# A nanobody against a putative bacterial general stress protein

Target sequence, possibly one domain of the protein: MSKKIAVLITDEFEDSEFTSPADEFRKAGHEVITIEKQAGKTVKGKKGEASVAIDKSIDEVTPAEFDALLLPGGHSPDYLRGDNRFVTSPAIL

Starting nanobody: QLQLVESGGGLVQAGGSMRLSCAASRNVPFVETGWHRQAPGKQRELVAKIFLKRIDYADSVKGRFTISRDNTKNTVYLQMNSLKVEDTAVYYCAAIRLLDLEEYWGQGTQVTVSS

A model of the two together, with the target as the first chain:
């Protein structure tokens, strides 16, 4: 059965920490959904070898729709952590 | 900073039910939230956790406890049914932000099950 994999990723990710697991998930028939601040942009690995198109912005996703989370390393997690939308979301009144 | 506040604890007779609430001060995407408990003289143990579509329970509570999440209220619940004296413990809410593995813990709420 096809699963949905959330990938939180931006520039300066460790290239193989995305490409290798993403290839394995796709070969297994799973959806790999890349998530960043802006949908449609392209982000690049810290080694400059991988380029990744962003499928969804963090504002467009509901985490409960995903089956798993992939967090490529490098500097990417540090940059995402600096954006409030990846560490909090608006309070519900 | 993410803050967790537990509520709903207290005294209950064996066989009874109780619901604990863990209110988060902020909605944090992609967070694993769970309940742990520590009985007198024992080590803290996992009771239940929820992340995305996955729910896991300790064997000792399966079929009796249910964890659930209400994202509209930034709250995770632990429904405890068929309570036993052995369930007496301080119950802690914990959350792990998976982006950086930062851990957040509540101060705990006492649950006492009397015979």
């Amino acid at each position: 059965m096809s699963k949905k994999i959330a990938v939180l990723i931006t520039d300066e990710f460790e290239d193989s920490e995305f490409t290798s697991p993403a290839d394995e998930f796709r070969k297994a028939g799973h959806e790999v959904i890349t998530i960043e601040k802006q949908a449609g942009k392209t982000v690049k690995g810290k080694k400059g070898e991988a380029s990744v198109a962003i499928d969804k912005s963090i504002d467009e996703v509901t985490p409960a729709e995903f089956d798993a989370l992939l967090l490529p390393g490098g500097h990417s997690p540090d940059y995402l952590r600096g954006d409030n939308r990846f560490v909090t979301s608006p309070a519900i009144l | 900073q993410l803050q967790l506040v537990e509520s709903g604890g207290g005294l209950v007779q064996a066989g009874g039910s109780m619901r604990l609430s863990c209110a988060a001060s902020r909605n944090v995407p992609f967070v694993e939230t769970g309940w742990h408990r520590q009985a007198p003289g024992k080590q803290r143990e996992l009771v239940a956790k929820i992340f995305l579509k996955r729910i896991d329970y300790a064997d000792s509570v399966k079929g009796r406890f249910t964890i659930s999440r209400d994202n509209t209220k930034n709250t995770v619940y632990l429904q405890m049914n068929s309570l036993k004296v052995e369930d007496t413990a301080v119950y802690y809410c914990a959350a792990i932000r998976l982006l950086d593995l930062e851990e957040y813990w509540g101060q705990g709420t006492q649950v006492t099950v009397s015979s």

The site has three parts. A hydrophobic patch, including target Ala6, Leu8, Pro63, Phe66 and Leu69, receives Phe30 from the binder's first recognition loop, CDR1. Beside it, an acidic edge at target Glu65 and Asp67 meets Lys53 of CDR2. A helix and loop running from target Pro77 to Ser89 face CDR3 and part of CDR1.

All structures and effects on binding here are computed, not measured, and rest on a model's assessment of the interface. Numbering is sequential along each chain and follows no antibody scheme. Each variant is made from the current lead, initially the starting nanobody, and residues belong to the binder unless assigned to the target.

## The target's hydrophobic patch and Thr88 loop

Carrying F30L+F51Y, the modelled complex appears less stable than that of the starting design, which stays the lead. Phe30 had packed into the hydrophobic patch, and Phe51 against target Leu69. The variant has no reliable placement. A smaller leucine may cover the patch less well, although the added hydroxyl at position 51 could also matter.

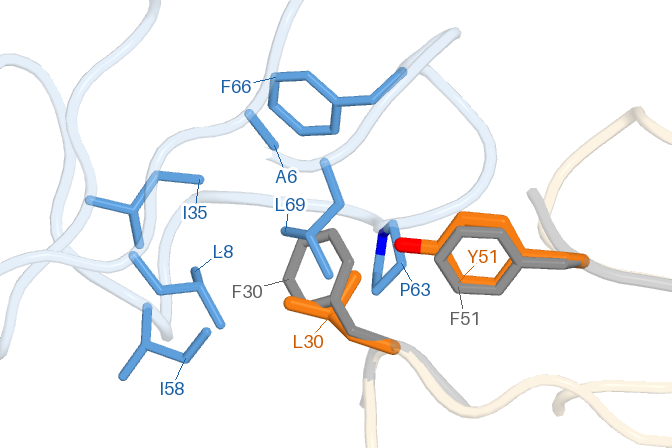
F30L+F51Y overlaid on the starting pose, with old side chains gray, new ones orange and target residues, including Leu8, Phe66 and Leu69, blue. The close-ups each come from a single predicted structure, whose polar contacts are dashed; the text counts only contacts that most of the models share.

The R26N+R54Q+R97I variant is predicted to be a much stronger binder and becomes the current lead. Ile97 packs against target Val87 and Thr88, where arginine met only the valine. Asn26 keeps just a trace of the contact with target Thr88, and Gln54 grazes target Asp67. Elsewhere, Leu2 reaches target Thr88, Pro29 shifts toward target Ile58, and Leu99 gains a backbone hydrogen bond to target Arg81, while Asn27 loses hydrogen bonds to target Ser89. A nonpolar side chain plausibly suits target Val87, but three arginines leave together, so no single change can take the credit.

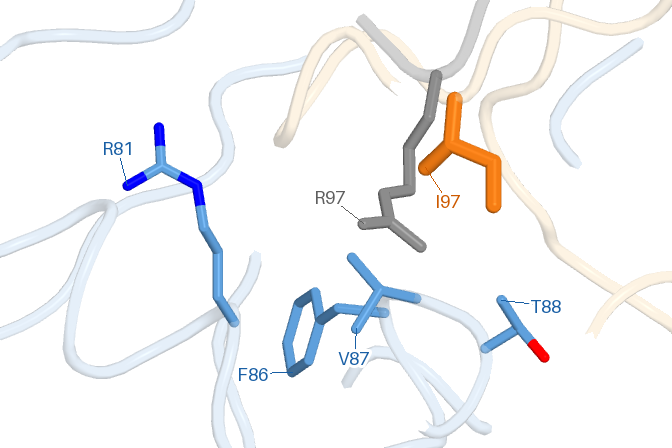
R97I beside target Arg81, Phe86, Val87 and Thr88.

## The acidic edge and its neighbours

K53R+I97R+E103Y in the binder greatly weakens predicted binding, and the lead is kept. Arg53 preserves the salt bridge to target Asp67 and adds hydrogen bonds to the target backbone. Arg97 trades target Val87 for Ser89, while position 103 makes no lasting contact in either form. Leu98 loses target Leu69, and Leu99 loses target Pro77 and Leu80. The new polar contacts apparently fail to repay the lost hydrophobic packing.

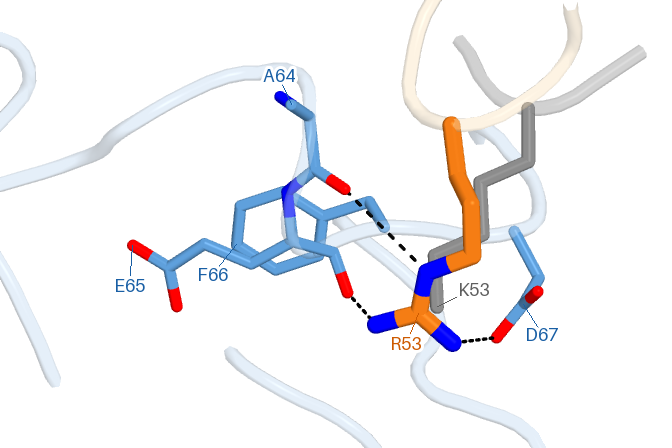
K53R beside target Ala64, Glu65, Phe66 and Asp67.

The P29Q+L52Y variant looks, in the model, like a large step backward. In the lead, Pro29 rests against target Ile58 and Arg85, and Leu52 against target Pro63, Phe66 and Ala68. The new contacts are too uncertain to read. Losing proline may loosen CDR1, and tyrosine may be too bulky for leucine's place.

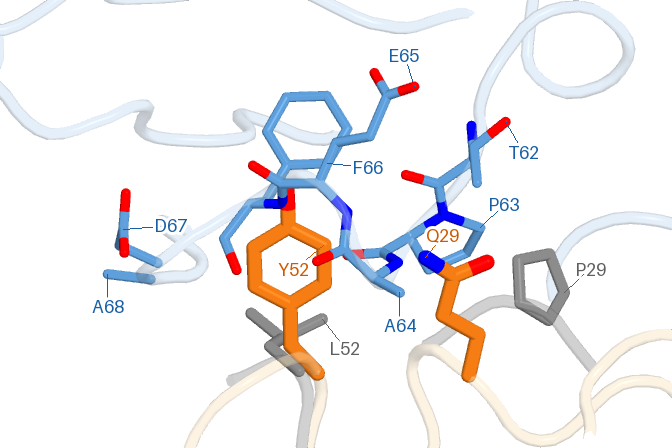
P29Q+L52Y overlaid on the lead's pose, near target Pro63, Phe66 and Ala68.

Introducing F30R+L52Q+D100N is expected to lower binding sharply, and no dependable complex emerges. Phe30 and Leu52 had shared target Pro63 and Phe66, while Asp100 lay against target Arg81. Charged and polar groups are costly to bury on a nonpolar surface, a likely problem at positions 30 and 52.

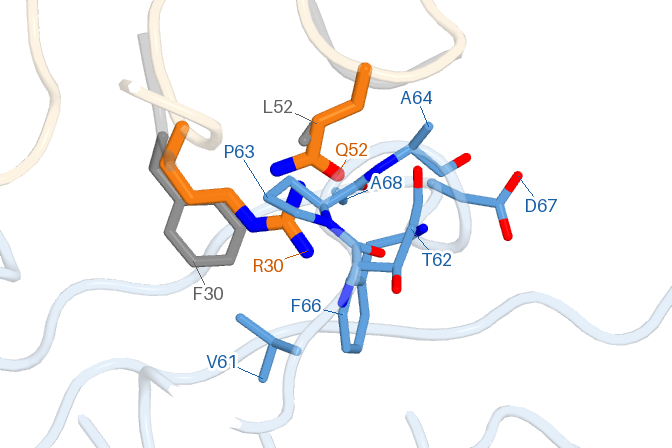
F30R+L52Q overlaid on the lead's pose, near target Val61, Pro63 and Phe66.

The computed effect of K53Y+Y104F on affinity is strongly detrimental. Lys53 had formed a salt bridge with target Asp67 and a hydrogen bond to the backbone of target Glu65, whereas Tyr104 only brushed target Thr88. The lost charge is the more obvious suspect, though the variant cannot be placed well enough to check.

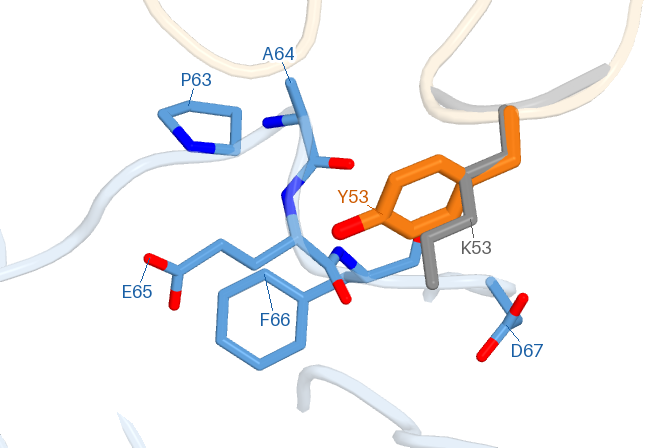
K53Y overlaid on the lead's pose, near target Glu65 and Asp67.

With F30V+K53R, the predicted complex appears far less stable than the current lead's, and its geometry is unresolved. Arginine retains the charge and has already proved able to reach target Asp67. Suspicion therefore leans toward valine, which is probably too short to span the patch as Phe30 does.

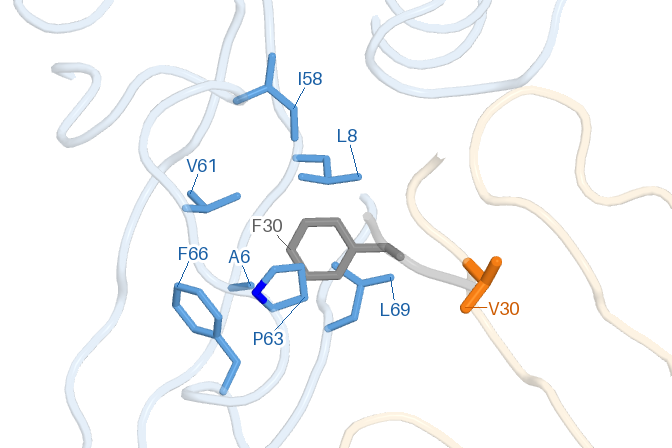
F30V overlaid on the lead's pose, near target Leu8, Ile58, Phe66 and Leu69.

Built from the same lead, V28F+L52Y+Q54N is predicted to be much the weaker binder. Val28 had skimmed target Phe86, Val87 and Thr88, Leu52 had packed beside the acidic edge, and Gln54 had grazed target Asp67. Two added rings may crowd the interface, but there is no trustworthy structure to show it.

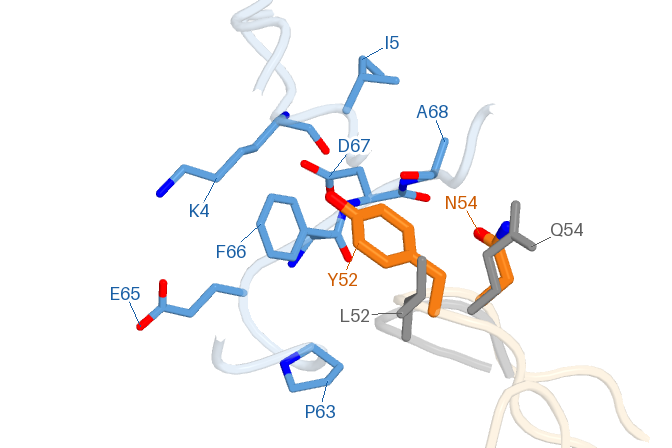
L52Y+Q54N overlaid on the lead's pose, near target Phe66, Asp67 and Ala68.

K53F+Q54Y severely weakens modelled binding and leaves the nanobody without a settled position. Two aromatic side chains replace the polar pair next to target Asp67. Neither can supply the salt bridge of Lys53, which suggests a poor match to the acidic edge.

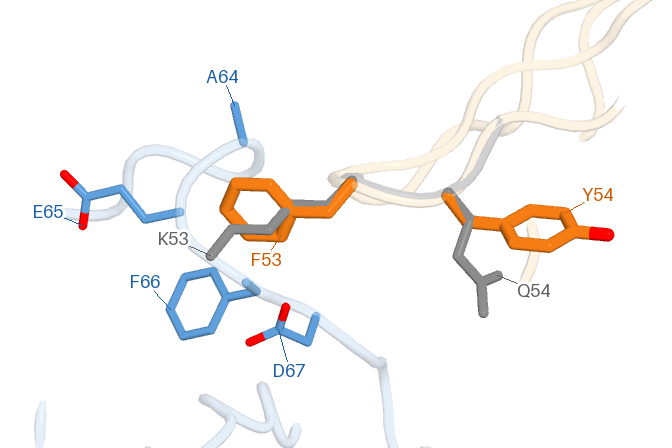
K53F+Q54Y overlaid on the lead's pose, near target Glu65 and Asp67.

## Around target Leu69 and Val87

The F51K+D100E variant looks like a major setback in the prediction. Lys51 gives up phenylalanine's contact with target Leu69, and position 100 moves from target Arg81 to Val87. Leu52 also loses target Pro63 and Phe66. Reduced packing or the displaced acid could contribute, but the contacts do not settle the cause.

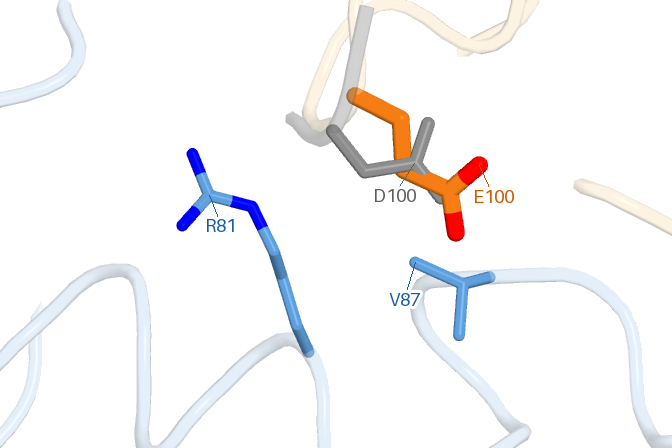
D100E beside target Arg81 and Val87.

Introducing V28I+F51R is predicted to raise binding greatly, and this variant becomes the current lead. With one more carbon, Ile28 packs against target Phe86, Val87 and Thr88, which valine only skimmed. Arg51 hardly reaches target Leu69. Pro29 gains target Pro63, Asp100 gains target Val87, and Lys53 forms a backbone hydrogen bond with target Phe66.

Leu99 loses target Pro77, and Leu52 again loses target Pro63 and Phe66, so that loss alone is unlikely to explain the previous result. A closer fit at position 28 is an attractive reason for the gain, but it cannot be separated from the effect of Arg51.

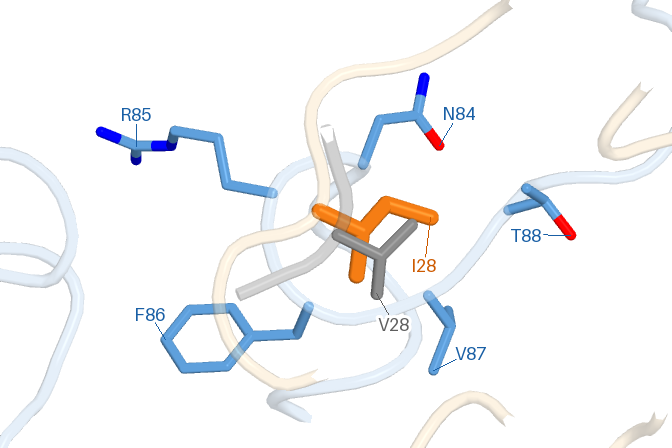
V28I beside target Phe86, Val87 and Thr88.

The expected effect of I28V+R51M+K53R on affinity is detrimental, so the lead stands. Val28 keeps only target Thr88, Met51 finds no steady partner, and Arg53 reproduces lysine's contacts. Phe30 loses target Ile35 and Phe66, although Leu52 regains target Pro63 and Phe66. The result is consistent with CDR1 packing mattering more than those recovered contacts.

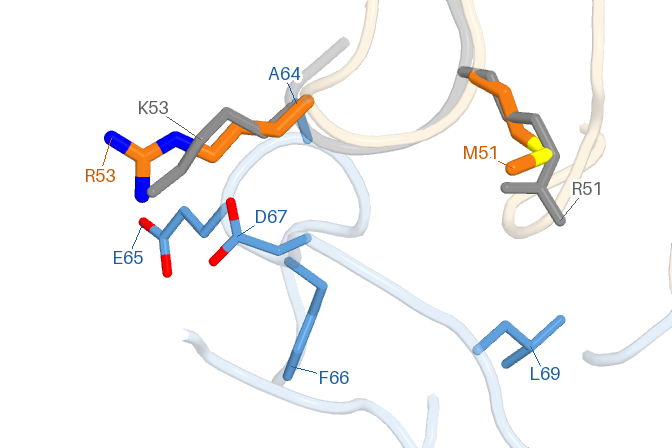
R51M+K53R beside target Glu65, Phe66, Asp67 and Leu69.

## The contacts of CDR3 and CDR1

Carrying L98V+Y104R, the computed complex appears much less stable than the current lead's. Val98 still meets target Leu69, but Arg104 loses the hydrogen bond that Tyr104 now makes to target Thr88. Ile97 also leaves that threonine. New contacts to it from Leu2 and Asn26 apparently do not compensate.

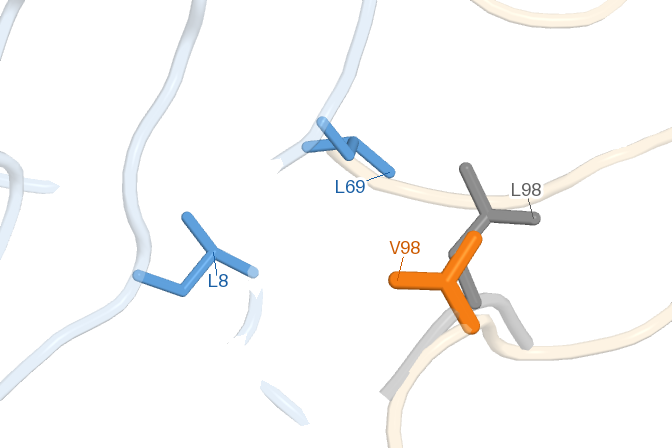
L98V beside target Leu8 and Leu69.

The L52Y+L99K+Y104R variant is modelled as a far weaker binder, with no clear binding mode. It replaces Leu52 on target Ala68 and Leu69, Leu99 on target Leu80, Arg81 and Val87, and the tyrosine bonded to target Thr88. Lysine may be unwelcome beside target Arg81, but any of the three changes could be costly.

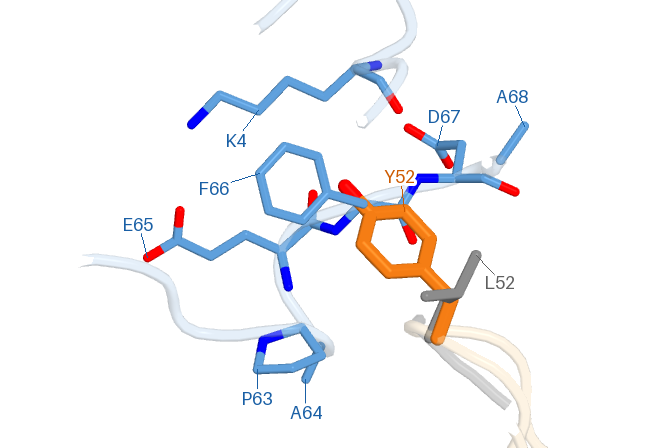
L52Y overlaid on the lead's pose, near target Phe66, Asp67 and Ala68.

P29W+K53H in the binder sharply weakens predicted binding, leaving the new contacts undefined. The compact Pro29 had fitted against target Ile58 and Pro63, where tryptophan may lack room. Histidine, shorter than lysine and mostly neutral, is unlikely to sustain the salt bridge to target Asp67.

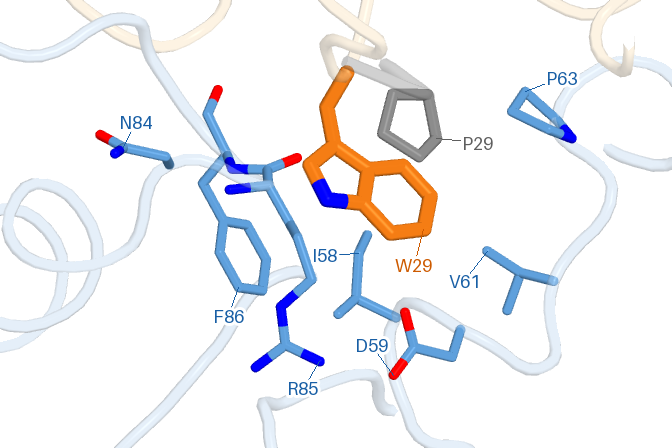
P29W overlaid on the lead's pose, near target Ile58, Pro63 and Arg85.

In the model, N26Q+N27T+K53F looks like a long step backward and yields no credible placement. Asn26 had only light contact with target Thr88, as had Asn27 with target Asn84 and Arg85. Removing the Lys53 salt bridge seems the likelier cause, though the shape of CDR1 could also change.

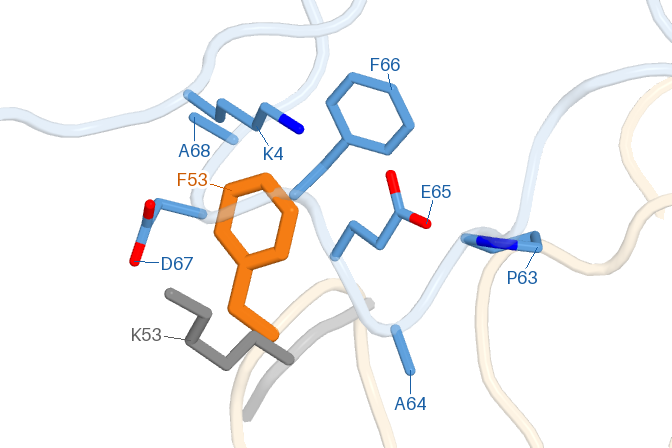
K53F overlaid on the lead's pose, near target Glu65, Phe66 and Asp67.

Introducing L99I+Y104T is expected to lower binding greatly. Ile99 keeps target Leu80 and Val87 but loses target Arg81, Thr104 lacks tyrosine's bond to target Thr88, and Asp100 leaves target Val87. Shape and reach seem to matter here, since isoleucine branches earlier than leucine and threonine holds its hydroxyl much closer to the backbone than tyrosine.

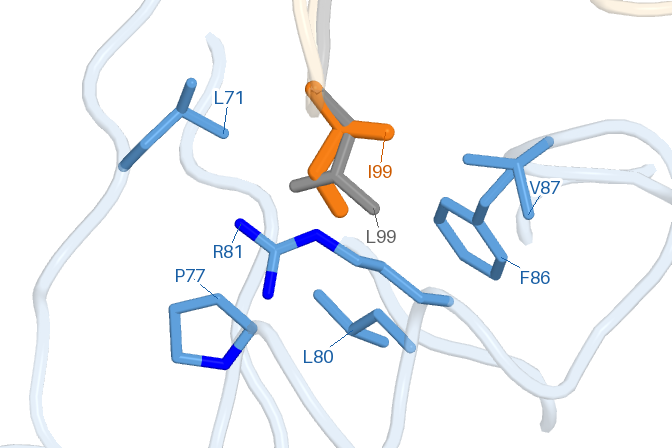
L99I beside target Leu80, Arg81 and Val87.

The predicted effect of I28F+I97L on affinity is strongly detrimental, and the lead is unchanged. Both isoleucines had packed against target Val87 and Thr88, with Ile28 also on target Phe86. The variant's position is uncertain, but a larger ring and altered branching may spoil this shared fit.

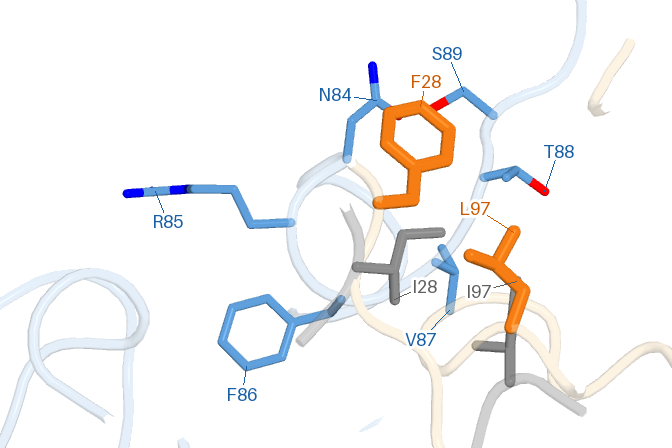
I28F+I97L overlaid on the lead's pose, near target Phe86, Val87 and Thr88.

## The whole interface

The best design overall carries R26N+V28I+F51R+R54Q+R97I. It is predicted to bind far better than the starting nanobody, and its interface is modelled with confidence.

Final sequence: QLQLVESGGGLVQAGGSMRLSCAASNNIPFVETGWHRQAPGKQRELVAKIRLKQIDYADSVKGRFTISRDNTKNTVYLQMNSLKVEDTAVYYCAAIILLDLEEYWGQGTQVTVSS

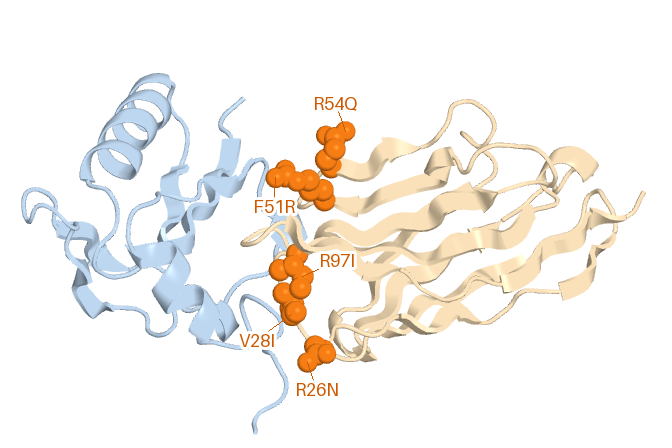
The final complex, with the target pale blue, the binder pale orange and side chains that differ from the start as orange spheres.

Because every variant combines changes, the preferences of individual positions remain inferences. On the hydrophobic patch, the predictions favor an aromatic anchor, Phe30, reaching target Ala6, Leu8, Ile35, Ile58, Val61, Pro63, Phe66 and Leu69. Compact Pro29 and aliphatic Leu52 and Leu98 flank it. At the acidic edge they favor positively charged Lys53, paired with target Asp67. Arginine can form the same bridge but appears in no improved variant.

Along the target's Val87 and Thr88 loop, they favor isoleucines at positions 28 and 97, with Tyr104 providing a hydrogen bond and Leu99 extending the packing to target Leu80 and Arg81. Positions 26, 51 and 54 are peripheral and accommodate polar or charged residues in the best design.

The predictions disfavor combinations that shrink or charge Phe30, put bulky rings at positions 28, 29 or 52, neutralize position 53, or replace Leu99 or Tyr104. What they favor is closely fitted nonpolar packing, with a positive charge held at the acidic edge.